# Replacing side chains in a minibinder against RimI

The starting design is a 68-residue minibinder directed at RimI, the ribosomal protein S18 acetylase from Actinomycetes. All structures and outcomes here are computed predictions, untested by experiment.

Target: MCASFHVRDYRDADAASWLRCRLLSFFPTDYYDDVVTRRPSYGAPALRRVAAVGGEVVGLLDATISPPRSTIEVLAVHPDHQRRGVAGALLAGVVDELRPHGVRELDAWTREDTAANAWYRASGFTEQFSYLHVYKDSSDDGQGFTCPEGLTGPFIAFCQAPRELEASVRARFHRVYVCRQYVRAL

Starting binder: HVDIRIVEWDGEKFTVKLYDDGVIDAFDEDGRYITTLFTDVTDPDKIDVQIEKDENGYHPVMVYYKKN

Here is the predicted structure of the unmutated complex.
């Protein structure tokens, strides 16, 4: 028997369960190393919603508000609770709350994961833009990076690039993603 | 347990937060989030973070070791 979930605001008491849900949800994705040890801060007002079964967080959605746009900063569903309408319920609740804030568009950005991209398309989002997320580590060619006097490296870097450079960027770096912006009207 | 630094490039100022668990958060001059990077270096005094703005308006974030 599937346990019912309910959508509500994030509470400080959710912190450990929220972090666990996020970690488990991201592990099998292009965000496998995007691990946080504390709840993110966004520098903007945000709606922070959870789906819960008892005291356990089984889904989460944080959306920043910068009218006329809101951005989904994180949306994750616990792997043991997928295909039960959790993400859809979280989205519907956030959409309802965004309208009074003068928000007309909702966007999200996601890498290449098939399930996430399919979910956004099925949820009324349309791809509006794409570009590249590029990670450099010590195994990658360092050509083109400057190293200021007194320093060694860089040993880690995050870069972005226009989509048209994909072939050349993939030839140089082993960890490259197309990152897509999905937009929907409210 | 957070080291907050201001990094400057071409007159623009960025905020970098270096946590003692190896997390690095970067923000632009409007306070908007750029990225989070993870390192196994937990002593903020051993690393330097540089943020630039390229011709496309993107903000590369680079993490270096400091020389003695």
């Amino acid at each position: 028997m599937c346990a019912s979930f309910h959508v509500r605001d994030y509470r400080d008491a959710d912190a450990a369960s929220w972090l666990r849900c996020r970690l488990l949800s991201f592990f099998p994705t292009d965000y496998y190393d995007d691990v946080v040890t504390r709840r993110p801060s966004y520098g903007a007002p945000a709606l922070r919603r959870v789906a819960a079964v008892g005291g356990e967080v089984v889904g989460l959605l944080d959306a920043t508000i910068s009218p006329p746009r809101s951005t989904i900063e994180v949306l994750a569903v616990h792997p043991d609770h997928q295909r039960r309408g959790v993400a859809g319920a979280l989205l519907a609740g956030v959409v309802d709350e965004l309208r009074p804030h003068g928000v007309r568009e909702l966007d999200a950005w996601t890498r290449e994961d098939t399930a996430a991209n399919a979910w956004y398309r099925a949820s009324g989002f349309t791809e509006q833009f794409s570009y590249l997320h590029v990670y450099k580590d010590s195994s990658d060619d360092g050509q083109g990076f400057t190293c200021p006097e007194g320093l060694t490296g860089p040993f880690i870097a995050f870069c972005q690039a226009p989509r048209e450079l994909e072939a050349s960027v993939r030839a140089r770096f082993h960890r490259v993603y197309v990152c897509r912006q999905y937009v929907r009207a409210l | 347990h957070v080291d907050i630094r201001i990094v400057e490039w071409d007159g623009e100022k960025f905020t970098v937060k270096l946590y003692d668990d190896g997390v690095i958060d970067a923000f632009d001059e409007d306070g908007r989030y750029i990225t989070t990077l993870f390192t196994d270096v937990t002593d903020p005094d051993k690393i330097d973070v540089q943020i630039e703005k390229d011709e496309n308006g993107y903000h590369p974030v680079m993490v270096y070791y400091k020389k003695n």

The binder's sixth strand pairs with the target, making backbone hydrogen bonds from Val61, Val63 and Tyr65 to target Phe158, Ile156, Phe155 and Thr152. Binder Tyr58 and Tyr64 pack at either end of this stretch. A separate patch, comprising binder Tyr19, Asp21 and Phe38, meets the target loop from Asp34 to Arg38.

Every replacement is in the binder. Each design is built from and compared with the parent, the best sequence so far.

## Lys17→Glu and Val23→Thr

Lys17 grazes target Ser41, and Val23 grazes target Arg38. The predicted effect of replacing both is strongly unfavorable for binding. No reliable pose emerges, and such light contacts do not explain why.

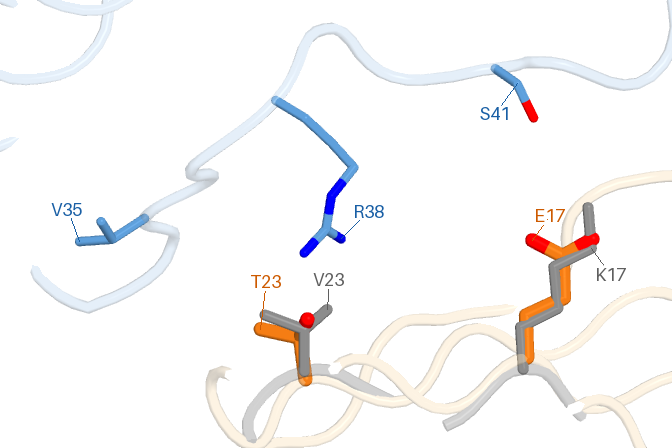
Lys17→Glu and Val23→Thr on the parent's pose near target Val35, Arg38 and Ser41, with old side chains gray, new ones orange and target residues blue. Each close-up shows one of several predicted models, with close polar atoms joined by dashes; the text counts only contacts that most of the models share.

## Tyr19→Glu

Tyr19 packs against target Arg38. The sequence containing Glu19 is predicted to bind far more loosely and has no dependable pose. Although glutamate could pair with arginine, it apparently cannot stand in for the ring's flat surface.

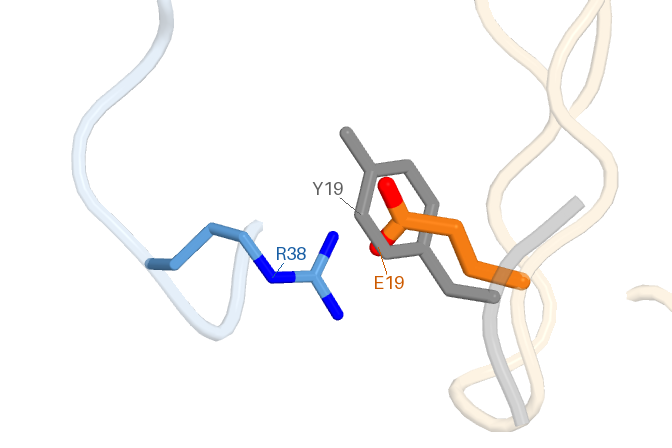
Tyr19→Glu on the parent's pose, beside target Arg38.

## Met62→Phe and Tyr65→Ile

Met62 rests on target Phe145 and Pro154, while Tyr65 lies against target Phe155 and bonds to the Thr152 backbone. Modelled engagement wanes sharply, leaving the binder's placement uncertain. A rigid ring may fit poorly where flexible methionine sat, or isoleucine may cover Phe155 less well.

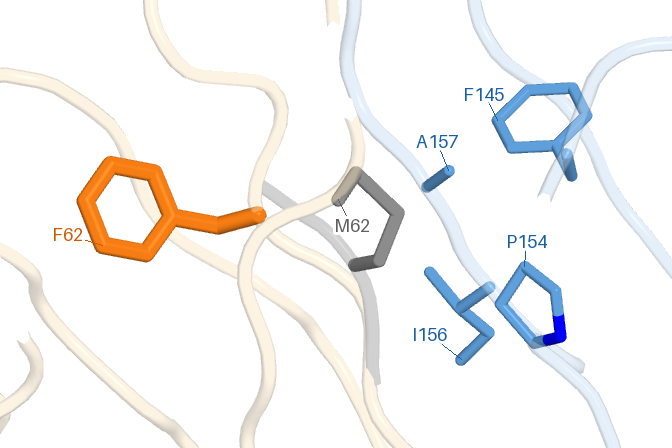
Met62→Phe on the parent's pose, with target Phe145, Pro154, Ile156 and Ala157.

## Tyr19→Ile

Here the ring against target Arg38 gives way to a branched hydrocarbon. Applied to the parent, this heavily disfavors predicted binding, and no clear pose results. Taken with Glu19, it suggests that neither charge nor hydrophobicity alone substitutes for an aromatic face.

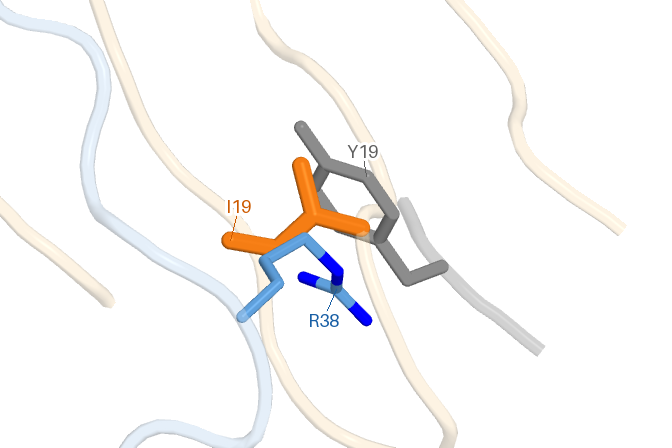
Tyr19→Ile on the parent's pose, beside target Arg38.

## Leu37→Phe and Phe38→Val

Leu37 contacts target Tyr135 and Ile156, and Phe38 contacts target Asp34 and Val35. With these replacements, the computed complex weakens greatly and loses its defined arrangement. Crowding at 37 and lost coverage at 38 are both plausible causes.

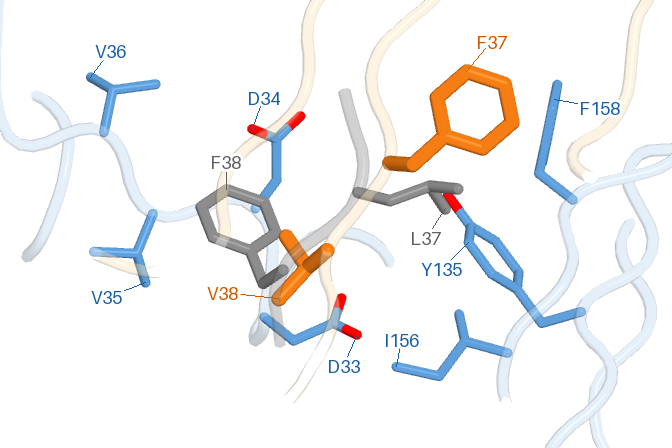
Leu37→Phe and Phe38→Val on the parent's pose, with target Asp33 to Val36, Tyr135, Ile156 and Phe158.

## Tyr19→Phe and Phe38→Tyr

Tyr19, against target Arg38, loses a hydroxyl, while Phe38, against target Asp34 and Val35, gains one. The predicted effect is favorable, and this design becomes the parent.

Phe19 now only brushes target Thr37, Tyr38 only brushes target Ile156, and binder Asp21 loses its salt bridge to target Arg38. These contacts do not account for the gain, though both positions notably remain aromatic.

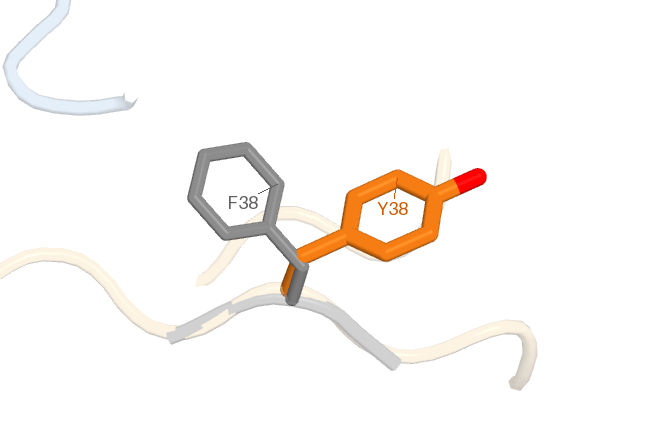
Phe38→Tyr with the old binder laid onto the new pose, where no target residue is close enough to draw.

## Leu37→Tyr and Lys66→Gly

Leu37 sits on target Tyr135 and Ile156, and Lys66 on target Leu151. The sequence containing both replacements is expected to bind much more loosely, with no trustworthy pose. Tyrosine may be too bulky, while glycine removes the side chain covering Leu151 and loosens the backbone.

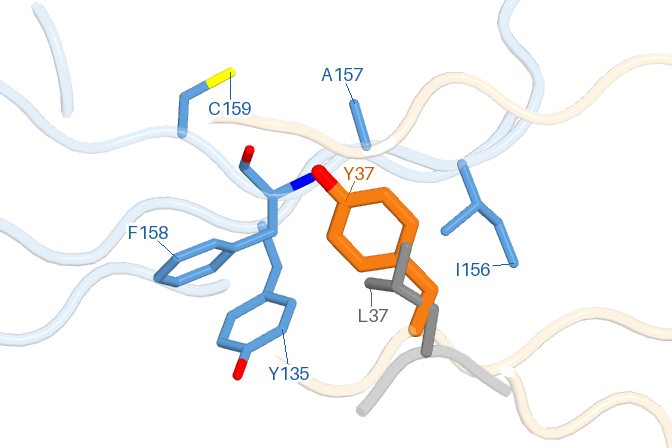
Leu37→Tyr on the parent's pose, with target Tyr135 and Ile156 to Cys159.

## Ile34→Arg and Asp48→Ser

In the parent, Ile34 touches target Phe158 and Asp48 touches target Leu151. Predicted engagement falls steeply, and the binder finds no settled position. Putting a charge at a hydrophobic contact may be costly, but so may shortening residue 48.

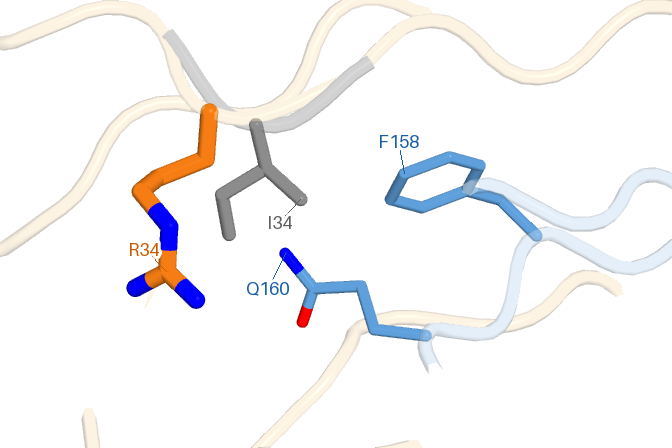
Ile34→Arg on the parent's pose, with target Phe158 and Gln160.

## Gln50→Asp and Lys66→Ala

Gln50 skims target Pro148 and Leu151, and Lys66 packs on that same leucine. Together the replacements strongly disfavor modelled binding and leave the pose unresolved. Like glycine, alanine lacks lysine's long hydrocarbon stem, which may matter, though Asp50 also brings a charge near nonpolar residues.

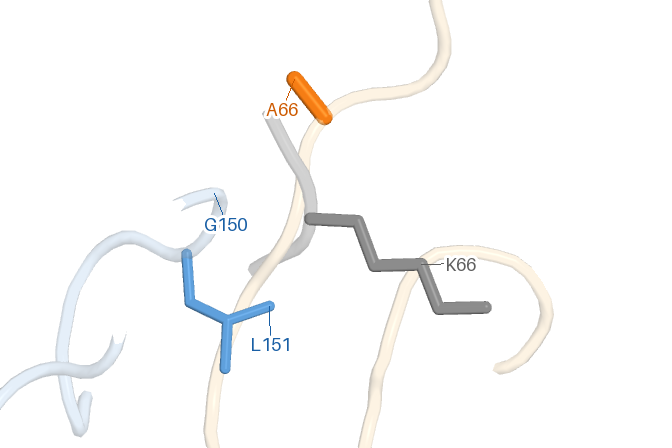
Lys66→Ala on the parent's pose, with target Gly150 and Leu151.

## Leu37→Asn and Tyr58→Leu

Leu37 meets target Tyr135 and Ile156, while Tyr58 spans target Tyr131, Gln160, Ala161 and Pro162. Owing to this pair, the predicted complex weakens severely and has no reliable geometry. Asparagine is polar for so hydrophobic a site, and leucine probably cannot cover what the tyrosine did.

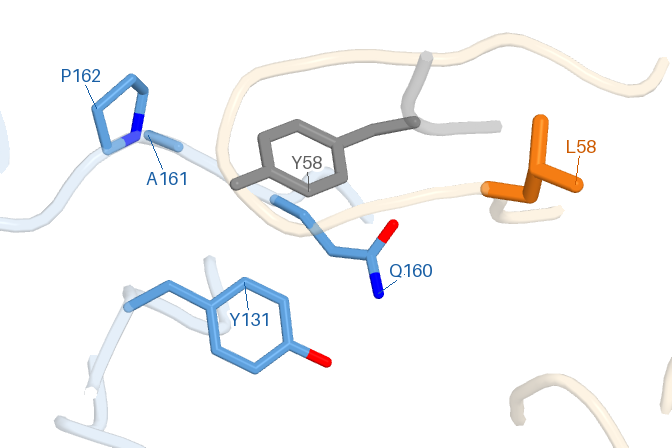
Tyr58→Leu on the parent's pose, with target Tyr131, Gln160, Ala161 and Pro162.

## Pro60→Thr

Pro60, in the pairing strand, lies just within reach of target Phe158 and Cys159. The computed effect on binding is favorable, and Thr60 is carried forward.

Threonine packs on target Cys159. Neighboring binder His59 gains hydrogen bonding to target Gln160, including backbone pairing, and binder Leu37 reaches target Phe158. Proline lacks a backbone NH and distorts strands, whereas threonine suits them, so the replacement probably lets the pairing extend.

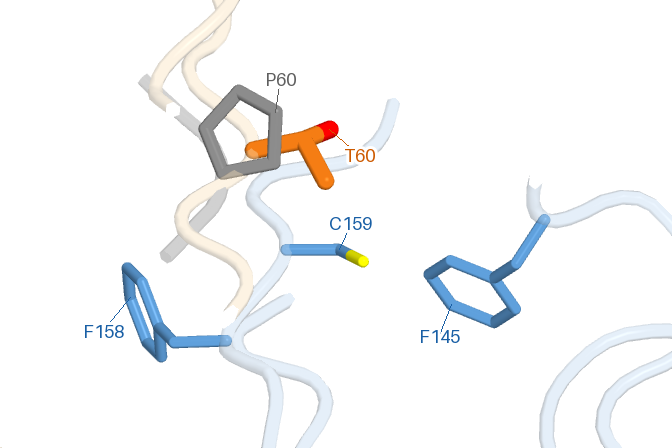
Pro60→Thr with target Phe145, Phe158 and Cys159.

## Thr39→Trp and Val61→Leu

Thr39 touches target Phe155 and Ile156, and Val61 pairs with the backbone of target Phe158. The sequence containing Trp39 and Leu61 is predicted to bind more loosely, so the parent stays.

Both new residues keep those contacts. However, binder Ile47 and Val63 lose target Phe155, with Val63 now packing on Ile156. Tryptophan may displace its neighbors, or leucine may support the strand less well than β-branched valine.

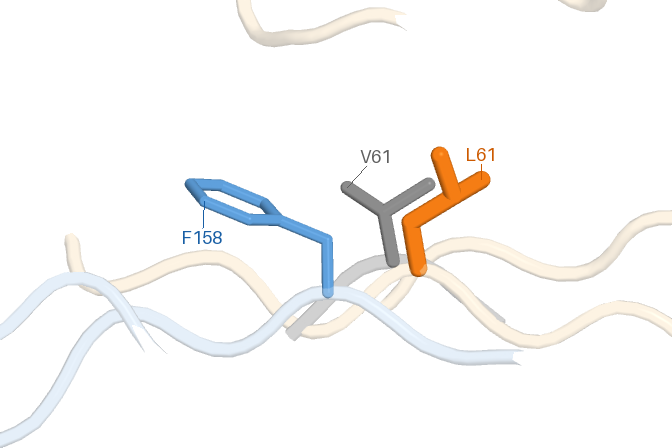
Val61→Leu beside target Phe158.

## Tyr33→His and Val63→Leu

Tyr33 makes no lasting target contact. Val63 pairs with the backbone of target Phe155 and Ile156 and packs on Phe155. Modelled engagement intensifies, making this design the parent.

Leu63 keeps the pairing and packs on both target residues, while His33 stays clear of the interface. Binder Ile34 and Leu37 let go of target Phe158, and Leu37 also leaves Ala157. A slightly longer aliphatic side chain may fill the space at 63 better, although His33 could contribute indirectly.

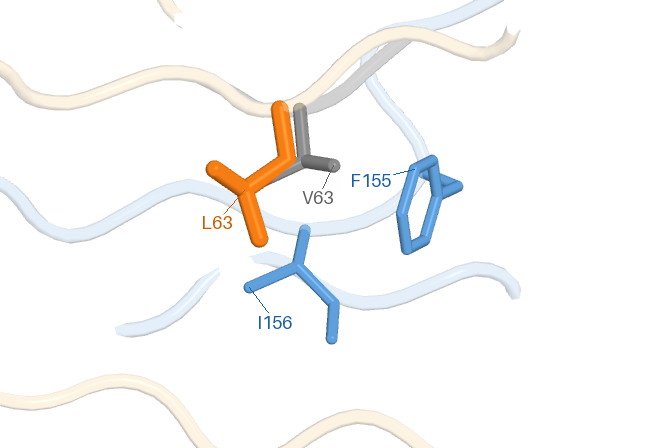
Val63→Leu with target Phe155 and Ile156.

## Lys67→Ile

Lys67 bonds to the backbone of target Gly150 and packs on Gly150 and Leu151. Applied to the parent, isoleucine is about neutral for predicted binding and is not adopted. It preserves these contacts and adds target Thr152, suggesting that the backbone bond matters more here than the charge.

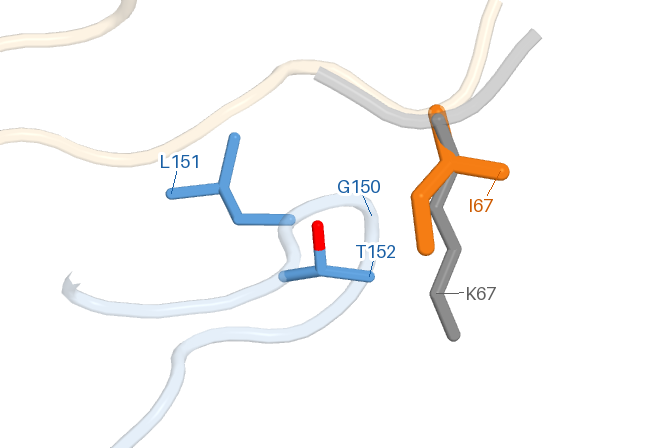
Lys67→Ile with target Gly150, Leu151 and Thr152.

## Gly57→Ala and Leu63→Tyr

Gly57 lightly touches target Gln160, and Leu63 pairs with and packs on target Phe155 and Ile156. With both replaced, the computed complex weakens greatly, and the parent is retained.

Ala57 and Tyr63 keep the same partners, and binder Met62 gains target Ala157, but binder Thr39 and Ile47 lose target Phe155. The ring may crowd a site that accommodates valine or leucine. Alanine could also strain a backbone shape that needs glycine.

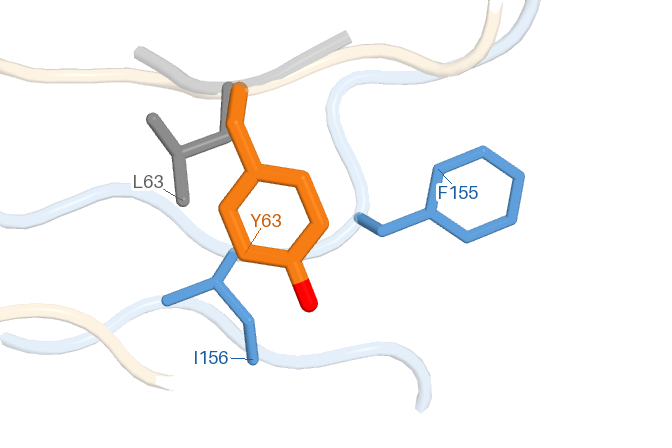
Leu63→Tyr with target Phe155 and Ile156.

## Leu37→Met and Val61→Leu

Leu37 packs on target Tyr135 and Ile156, and Val61 bonds to the target Phe158 backbone. The predicted effect is unfavorable, and neither replacement is kept.

Leu61 maintains the bond, while Met37 holds target Ile156 but trades Tyr135 for Ala157 and Phe158. Binder Val41 takes over from Thr39 on target Phe155, and binder Asp21 packs on target Thr37. Leaving Tyr135 may be the cost, though Leu61 appears in both designs that test it alongside a loss and could itself be responsible.

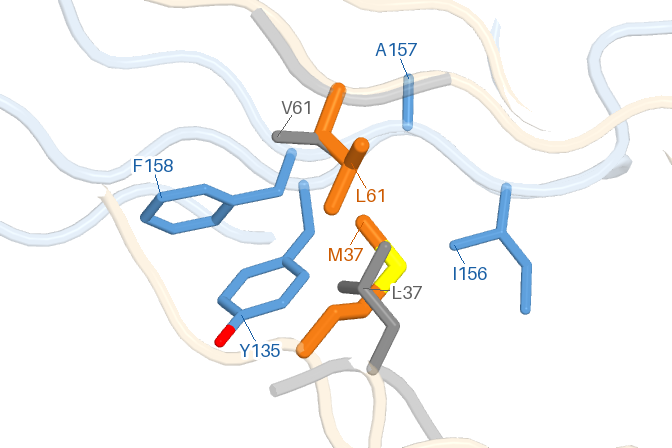
Leu37→Met and Val61→Leu with target Tyr135, Ile156, Ala157 and Phe158.

## The resulting binder

The best design carries Tyr19→Phe, Tyr33→His, Phe38→Tyr, Pro60→Thr and Val63→Leu. It is predicted to bind far better than the start, with a confidently modelled interface.

Final binder: HVDIRIVEWDGEKFTVKLFDDGVIDAFDEDGRHITTLYTDVTDPDKIDVQIEKDENGYHTVMLYYKKN

In this model, binder Phe19 packs on target Arg38, and binder Asp21 again forms its salt bridge there. Binder Tyr38 covers target Asp33 to Val35 and hydrogen-bonds to Asp34.

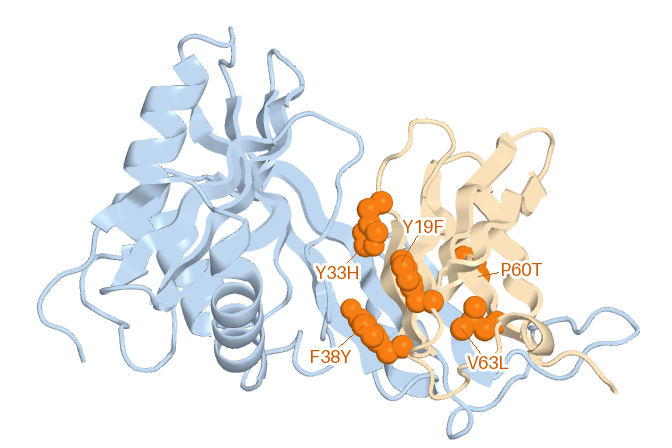
The whole final complex, with the target pale blue, the binder pale orange and side chains that differ from the start as orange spheres.

## What this target wants

The predictions favor a regular binder strand, from His59 to Lys67, paired with the target between Gln160 and Gly150. They prefer threonine to proline at binder position 60, with valine at 61 and a medium aliphatic side chain at 63. Binder Tyr58, Met62, Tyr64 and Tyr65 supply broad packing along this strand, although Tyr64 is never varied.

Elsewhere in the binder, they favor aromatic rings at 19 and 38 facing the target's Asp33 to Arg38 loop, leucine at 37 against target Tyr135 and Ile156, and a long side chain at 66 over target Leu151. Position 67 accepts lysine or isoleucine.

The changes to avoid are removing the ring at 19, shortening 66, and adding large rings at 37, 39 or 63, particularly where binder Ile47 then loses target Phe155. Only the losses at 19 and the gain at 60 rest on single replacements. The other gains and losses come from pairs, so their causes are less certain.